The starting design is a nanobody that sits against a largely helical surface of its target, a DUF937 domain-containing protein from Acetobacteraceae.

Target: MTESNFFTRAGDFLTGATGDHSGLITVLNEILGPITRKDQPTRLEARSKTPEVFDTVSQWQQQDKPPATTESMIRTLFSDAEIRRFSDETGLSAPAAMEILKVIVPLCARDRKRRQLRVPDEAT

Starting nanobody: EVQLVESGGGLVQAGGSLRLFCAASGFTYESVFSAWLRQAPGKRREWVALILNTEKTYYADSVKDRFTISRDNAKNTVSLQMNSLKPEDTAIYFCARLNSWLELLWGQGTQVTVSS

Computed backbone of the complex, before any changes:
């Protein structure tokens, strides 16, 4: 069991019988979908509706410790339904869910880009 | 192995107070947030309090104005002061931390029981 698998499993501890995922990162990754191939946009790049938003996402993906983003940016990248899903499945209140998303979405962008870049190198 | 250890739980009468502590063993990464959660038997795990690395705090409505989360970065501890305790506060209380590498760490929990 690796450290990241351990942390993911600890964060995925379920509190209910049906579809309740307690892990913050697991729920966000389910909303975003699978890692795309190196020659395709990342999921967050694909959600970027303007060049300005795309540039912001690109910066997160290149940074070692991207800072928290804004509520406006979260609402641009995610629909109200997706934000509500995150709140409901994690059990966070709406205000707390927004503050957590502002912090973890840039970090998730970095992590998902790094994972994407490793996929073609593992073609064997 | 990195572990969070909760302490300070116990039995207390309604209206009383307890202070919970959460310490990290071997954890060297800066947390982007720390939190307390609780779970009563047969119920869903509930977020209780959240503190960001900016010191901004958020509380569940059910504990607002009664509970205070705080952090001591020098001691690498997070605490939860619980005042005016009610029987419905009875639960196992867990601390959690997320670092900038998206590693979410949980403790094993400490029992708080509030009798009438």
């Amino acid at each position: 069991m690796t450290e990241s698998n351990f942390f993911t499993r600890a964060g995925d501890f379920l509190t209910g019988a049906t579809g309740d995922h307690s892990g913050l990162i697991t729920v966000l990754n389910e909303i975003l979908g699978p890692i795309t191939r190196k020659d395709q946009p990342t999921r967050l790049e694909a959600r970027s509706k303007t060049p300005e938003v795309f540039d912001t996402v690109s910066q997160w993906q290149q940074q070692d410790k991207p800072p928290a983003t804004t509520e406006s940016m979260i609402r641009t990248l995610f629909s109200d339904a997706e934000i509500r899903r995150f709140s409901d499945e994690t059990g966070l209140s709406a205000p707390a869910a927004m503050e957590i998303l502002k912090v973890i979405v840039p970090l998730c962008a970095r992590d998902r880009k790094r994972r994407q870049l490793r996929v073609p190198d593992e073609a064997t | 192995e990195v572990q969070l250890v909760e302490s300070g739980g116990g039995l207390v009468q309604a209206g009383g107070s307890l202070r919970l502590f959460c310490a990290a063993s071997g954890f060297t990464y800066e947390s982007v947030f720390s939190a307390w959660l609780r779970q009563a038997p047969g119920k869903r795990r509930e977020w209780v309090a959240l503190i960001l690395n900016t010191e901004k705090t958020y509380y569940a409505d059910s504990v607002k104005d009664r509970f205070t989360i705080s952090r001591d970065n020098a001691k690498n501890t997070v605490s939860l002061q619980m005042n005016s305790l009610k029987p419905e506060d009875t639960a196992i209380y867990f601390c959690a931390r997320l670092n900038s590498w998206l590693e979410l760490l949980w403790g094993q929990g400490t029992q708080v029981t509030v009798s009438s």

Residues are numbered sequentially along each chain, not by an antibody scheme. All structures and binding outcomes here are computed from models of the complex, not measured.

In the nanobody's CDR1, V32 rests on target V103, and F33 on target L24 and I100. In CDR2, L50 also meets target I100, while Y58 lies against target E99. In CDR3, L102 nestles among target I25, L107, C108 and D111, and the S100 backbone hydrogen-bonds to target R110. From the framework, R45 touches target F13, and W47 covers target L24, G91 and L92 while hydrogen-bonding to the backbone of target T90.

Every substitution is in the nanobody. Each mutant is built on and compared with the incumbent, the best design so far.

## Mutant 1

Would L50Y/L52Y/L98V/L105Y bind the target better or worse than the starting design?

Prediction: Much worse. Y50 loses leucine's contact with target I100, Y52 and V98 lose light touches on target E99 and I104, and position 105 stays uninvolved. The pose shifts, pulling R45 and Y58 off their target partners. The CDR2 tyrosines may be too bulky, but no substitution is tested alone.

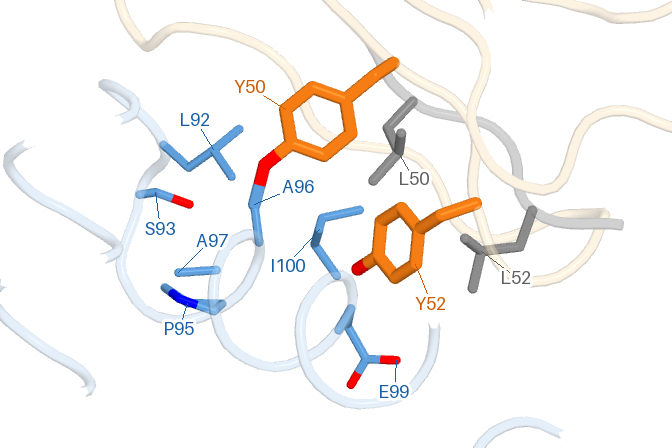
L52Y and L50Y near target A96, E99 and I100, with old side chains gray, new ones orange and target residues blue. The close-ups each come from a single predicted structure, whose polar contacts are dashed; only those that persist from model to model count as bonds in the text.

## Mutant 2

What is the binding outcome of L52A/L104H?

Prediction: Impaired binding. Alanine no longer reaches target E99. H104 finds target A10, G11 and T15, where leucine had no lasting partner, but the nanobody moves and its L102 leaves target D111. New contacts evidently need not mean a better fit.

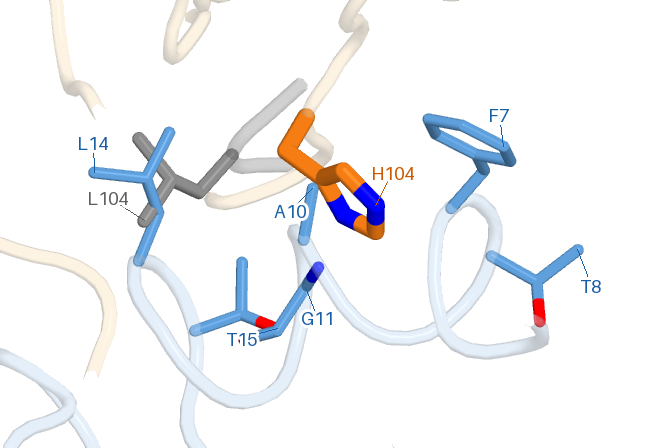
L104H near target A10, G11 and T15.

## Mutant 3

Does L102F/L105R improve binding to the target?

Prediction: No, it makes binding worse. F102 keeps target I25, L107 and C108 and trades D111 for I104, while R105 makes no stable contact. The pose shifts and nanobody K56 nears target K102, so repulsion between the lysines may contribute.

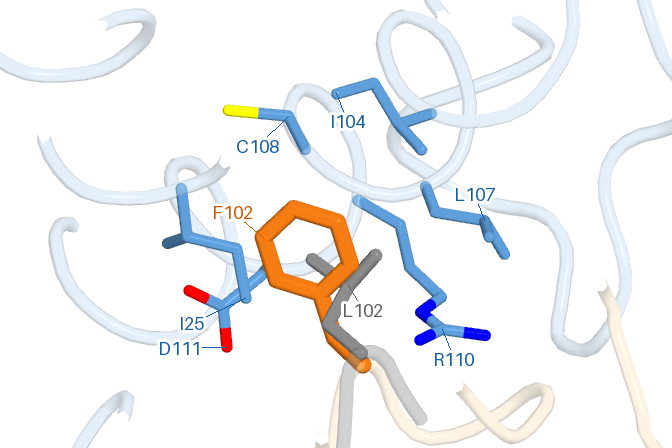
L102F among target I25, I104, L107 and C108.

## Mutant 4

Would E103Q/L104F bind better or worse than the incumbent?

Prediction: Neither; about the same. Position 103 stays out of contact. F104 picks up target S22, while the shifted pose separates nanobody R45 from target F13, perhaps an even trade. The starting design remains the incumbent.

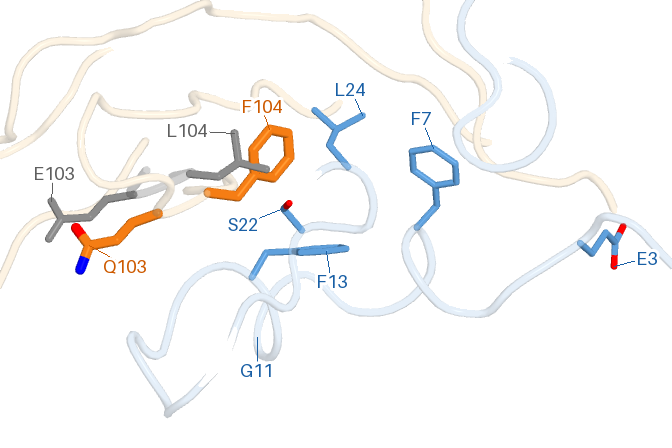
L104F and E103Q, with target F13, S22 and L24.

## Mutant 5

How does V32K/L102R/L104Y/L105R affect binding?

Prediction: Severely impaired binding. In an altered pose, K32 still meets target V103, Y104 gains target L24, and R105 finds no partner. R102 forms a salt bridge with target D111 but abandons L107 and C108. Placing charges against hydrophobic surface probably costs more than the bridge returns.

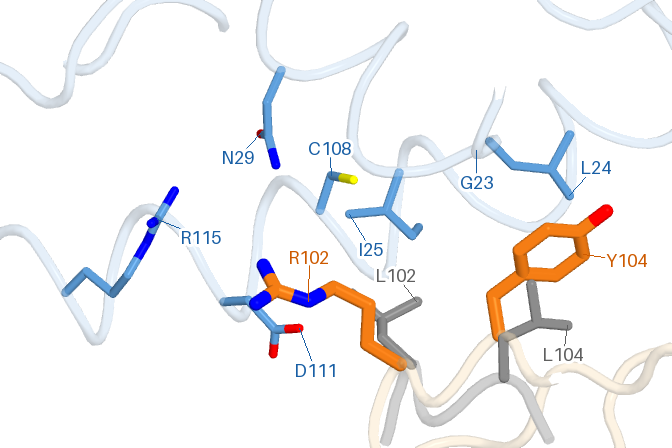
L102R and L104Y near target L24, I25 and D111.

## Mutant 6

Does L98W/L102F improve binding?

Prediction: No, it makes binding far worse. The original leucines brush target I104 and fill the patch around target I25, respectively, but the mutant cannot be placed reliably. F102 allowed a pose in mutant 3, so suspicion falls on the bulky W98 or the pairing.

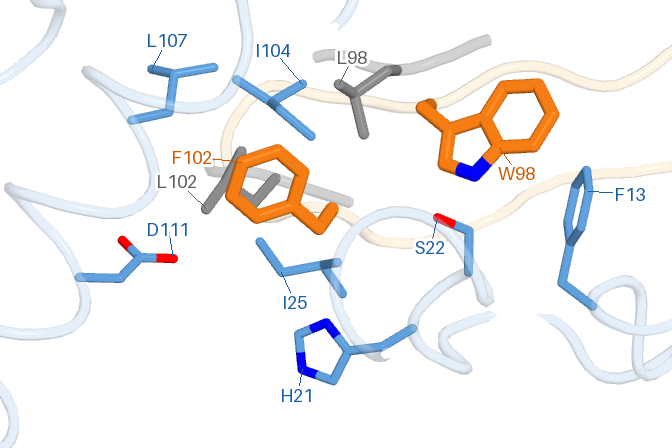
L102F and L98W, with target I25, I104 and L107.

## Mutant 7

Would S31I/Y58F/W101Y/L104F bind better or worse than the incumbent?

Prediction: Better. F58 keeps target E99 and adds P95 and A96, a nonpolar stretch that may suit a ring without a hydroxyl. F104 gains hydrophobic partners in target L14 and L24. Y101 only grazes target R110 and D111, and I31 makes no lasting contact. Nanobody L52 and K56 also settle against target E99. No single substitution can take the credit, and all four carry forward.

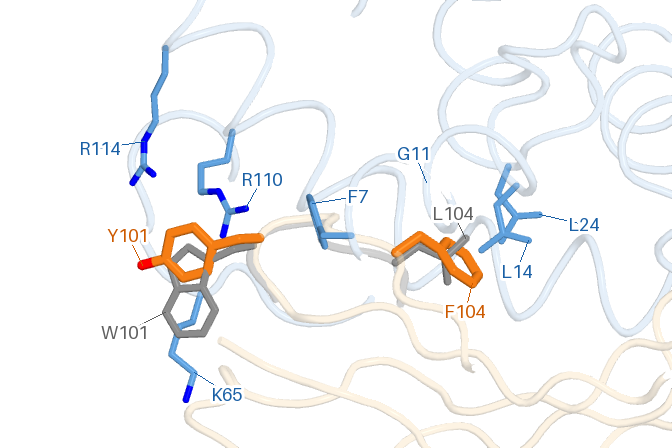
L104F and W101Y, with target L14, L24 and R110.

## Mutant 8

What is the binding outcome of T28I/F33L?

Prediction: Improved binding. Position 28 stays off the target. L33 keeps target I100 but gives up L24, and as the pose adjusts, nanobody V32 gains target L107. The smaller side chain may let CDR1 seat better, though the contacts do not settle this. Both substitutions join the incumbent.

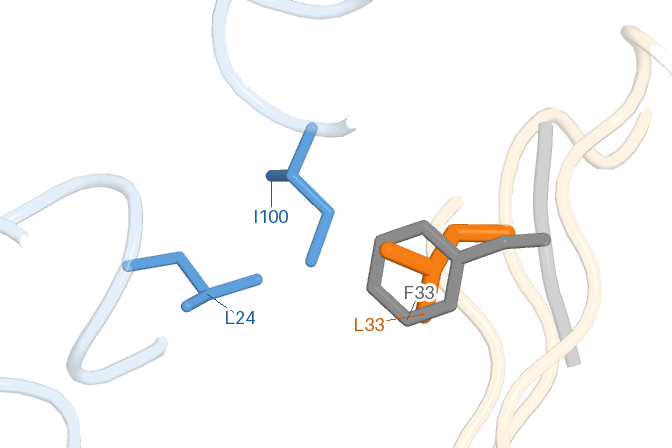
F33L beside target L24 and I100.

## Mutant 9

Does L50Y/F104L improve binding?

Prediction: No, it weakens binding. Y50 extends from target I100 to L92 and A96, while the pose shifts and L104 exchanges target S22 and L24 for F13. Crowding at position 50, losing the ring at 104, or both could be responsible.

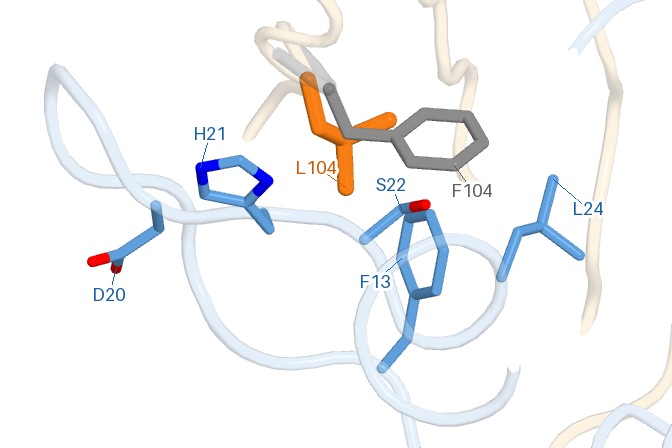
F104L near target F13, S22 and L24.

## Mutant 10

Would S100T/L102T bind better or worse than the incumbent?

Prediction: About the same. T100 preserves the backbone hydrogen bond to target R110 and adds contact with target K65. T102 keeps target I25 and L107, loses I104 and C108, and hydrogen-bonds to D111. The new interactions may offset the lost packing. The incumbent stays.

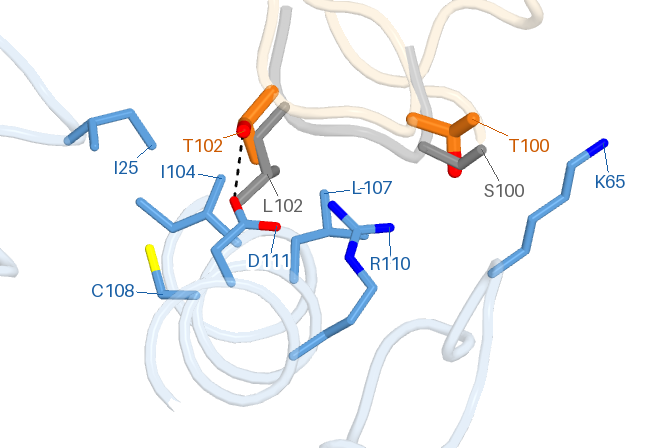
L102T and S100T, with target I25, K65, R110 and D111.

## Mutant 11

How does L50M/L102I affect binding?

Prediction: Impaired binding. M50 adds target L92 to I100, but I102 loses target I104 and C108 and cannot offer threonine's hydrogen bond. Nanobody R45 gains target T8 and R9, while W47 loses target L24 and its bond to T90. Shape seems to matter even among hydrophobic residues.

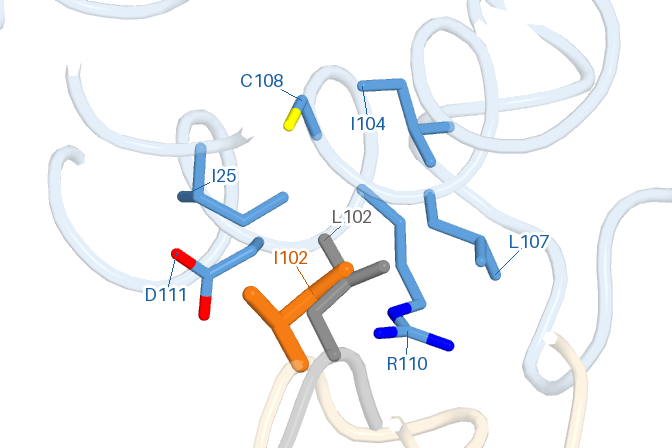
L102I near target I25, I104, L107 and C108.

## Mutant 12

Does L50K/N53Y improve binding?

Prediction: No, binding is far worse. No dependable pose emerges. In the incumbent, L50 lies on target I100 and N53 skims target V103. Burying a lysine against isoleucine is a plausible cause, though the larger Y53 may contribute.

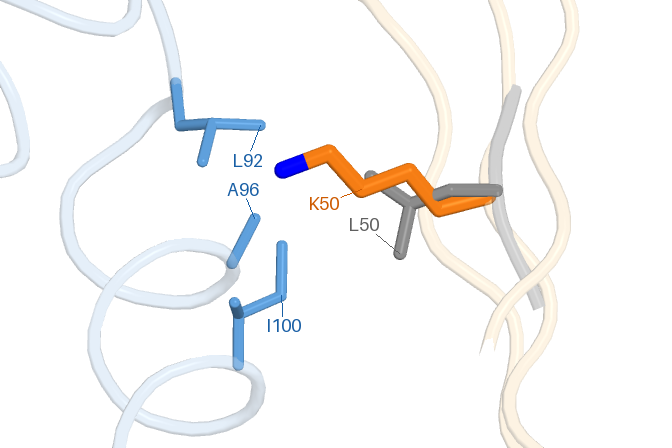
L50K laid onto the incumbent's pose, near target L92, A96 and I100.

## Mutant 13

Would L98R/F104Y bind better or worse than the incumbent?

Prediction: Much worse. R98 still meets target I25, but brings a charge to a hydrophobic contact. The pose moves, and Y104 leaves target S22 and L24, merely brushing F13. Both substitutions add polarity where nonpolar side chains appear to fit better.

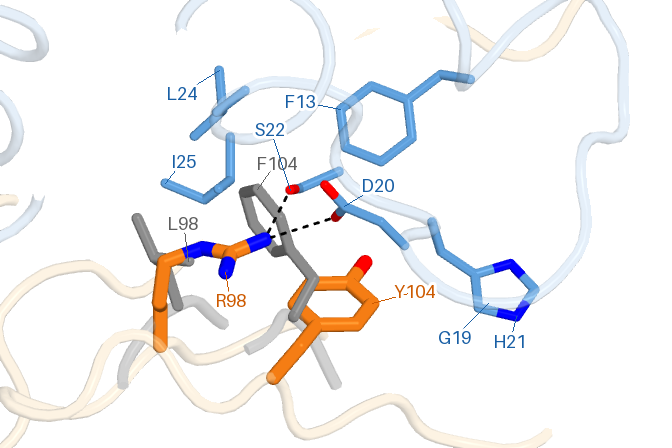
F104Y and L98R, with target F13, S22, L24 and I25.

## Mutant 14

What is the binding outcome of V32F/L50Y?

Prediction: Severely impaired binding. F32 keeps valine's partners, target V103 and L107, and Y50 again spreads from target I100 to L92 and A96. The contacts alone do not explain the drop, though two large rings may overfill the interface.

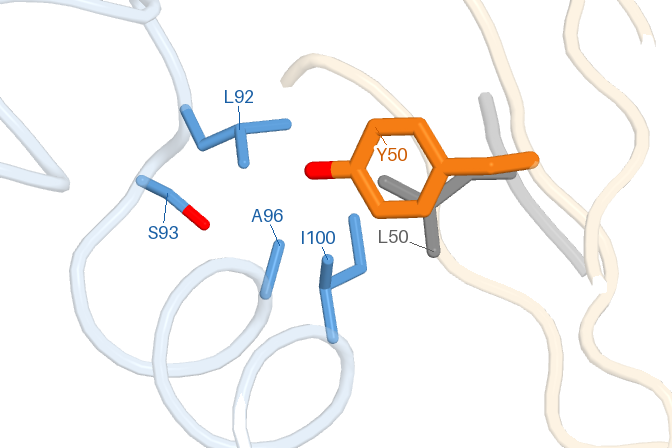
L50Y against target L92, A96 and I100.

## Mutant 15

Does L52K/T54S improve binding?

Prediction: No, it makes binding much worse. K52 forms a salt bridge with target E99 and touches V103, but loses I100 and approaches the like-charged target K102. S54 loses faint contacts with target A68 and V103. The shifted pose also parts nanobody V32 from target L107, and K56 from target E99. Lost packing and repulsion may outweigh the bridge.

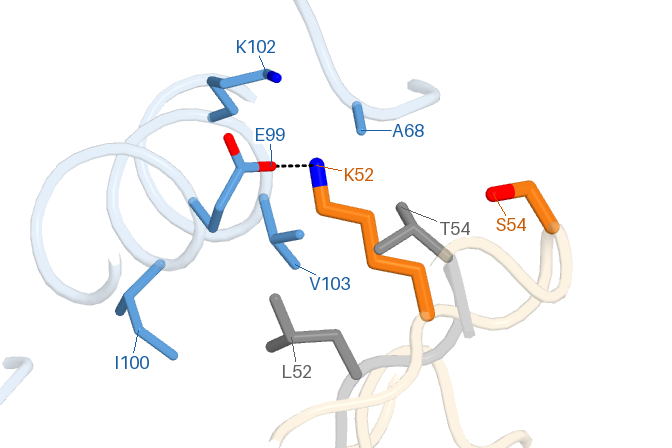
L52K and T54S near target E99, I100, K102 and V103.

## Mutant 16

Would Y101A/L102H bind better or worse than the incumbent?

Prediction: Far worse. A101 loses light contacts with target D111 and R114. H102 hydrogen-bonds to target D111 and keeps I25, but releases I104, L107 and C108. The nanobody shifts, and its L33 leaves target I100. Threonine made a similar bond while retaining target L107, which may partly explain the difference.

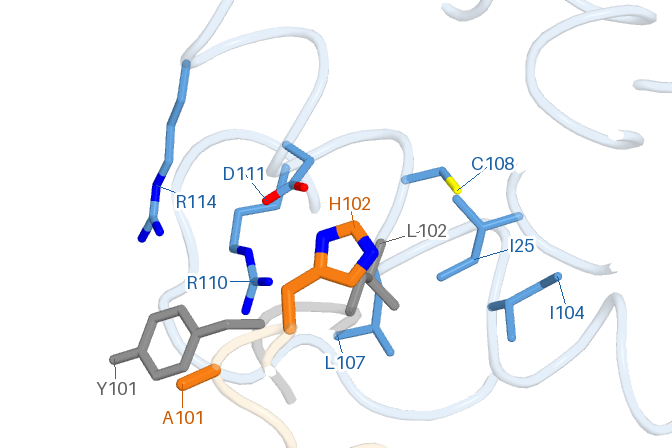
L102H and Y101A, with target I25, L107, D111 and R114.

## Mutant 17

How does T57I/E103Q affect binding?

Prediction: Improved binding. Neither position holds a contact with the target before or after. As the pose shifts, nanobody K56 loses both a salt bridge with target E99 and its unfavorable closeness to target K102. The contacts give no clear reason for the gain, which may be indirect. Both substitutions are kept.

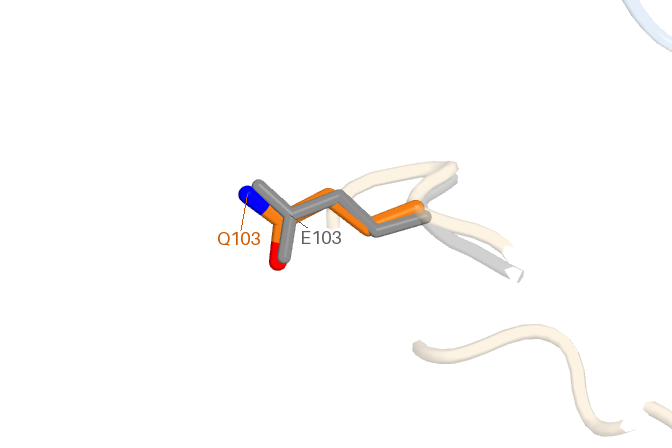
E103Q, with no target residue close enough to draw.

## Mutant 18

Does L52I/K56E improve binding?

Prediction: No, it makes binding worse. I52 keeps target E99 but loses I100 and V103. E56 still lies against target E99, now placing like charges together. Both poorer packing and repulsion are plausible causes.

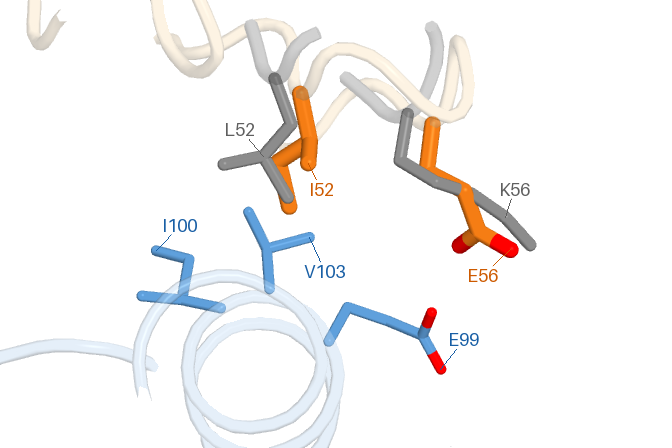
L52I and K56E near target E99, I100 and V103.

## The final design

The best design overall is mutant 17, which carries T28I/S31I/F33L/T57I/Y58F/W101Y/E103Q/L104F. It is predicted to bind far better than the start, with a confidently modelled interface.

Final nanobody: EVQLVESGGGLVQAGGSLRLFCAASGFIYEIVLSAWLRQAPGKRREWVALILNTEKIFYADSVKDRFTISRDNAKNTVSLQMNSLKPEDTAIYFCARLNSYLQFLWGQGTQVTVSS

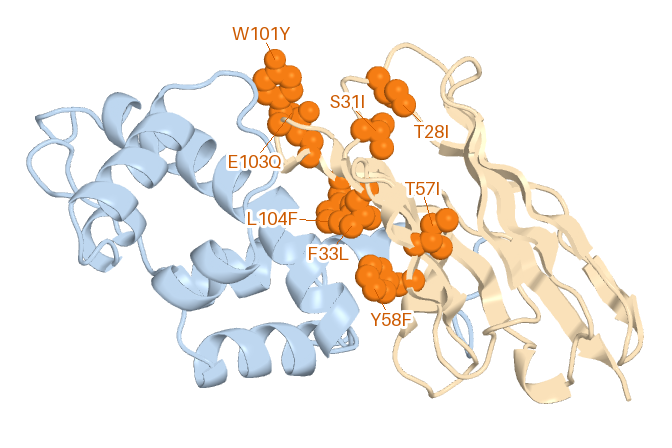
The final complex, with the target pale blue, the nanobody pale orange and side chains that differ from the start as orange spheres.

The predictions favor moderately sized hydrophobic side chains over the target's nonpolar center. Nanobody V32 covers target V103 and L107, while L33, L50 and L52 converge on target I100. Nanobody L98 meets target I25, and L102 spans target I25, L107 and C108. Every mutant replacing position 32, 50, 52 or 98 fares worse, although always with accompanying substitutions. At 102, only threonine, paired with S100T, holds level with leucine.

Aromatic rings are favored around that center: nanobody W47 on target L24, G91 and L92, F58 on target P95, A96 and E99, and F104 on target L24. Polar contacts complete the modelled interface, with nanobody E30 pairing with target K65, and nanobody Q39, W47 and the S100 backbone hydrogen-bonding to target T8, T90 and R110, respectively.

The predictions argue against large rings or charges at the central nanobody positions, tyrosine or histidine at 104, and like charges beside target E99 or K102. They give no support to trading hydrophobic packing for a salt bridge.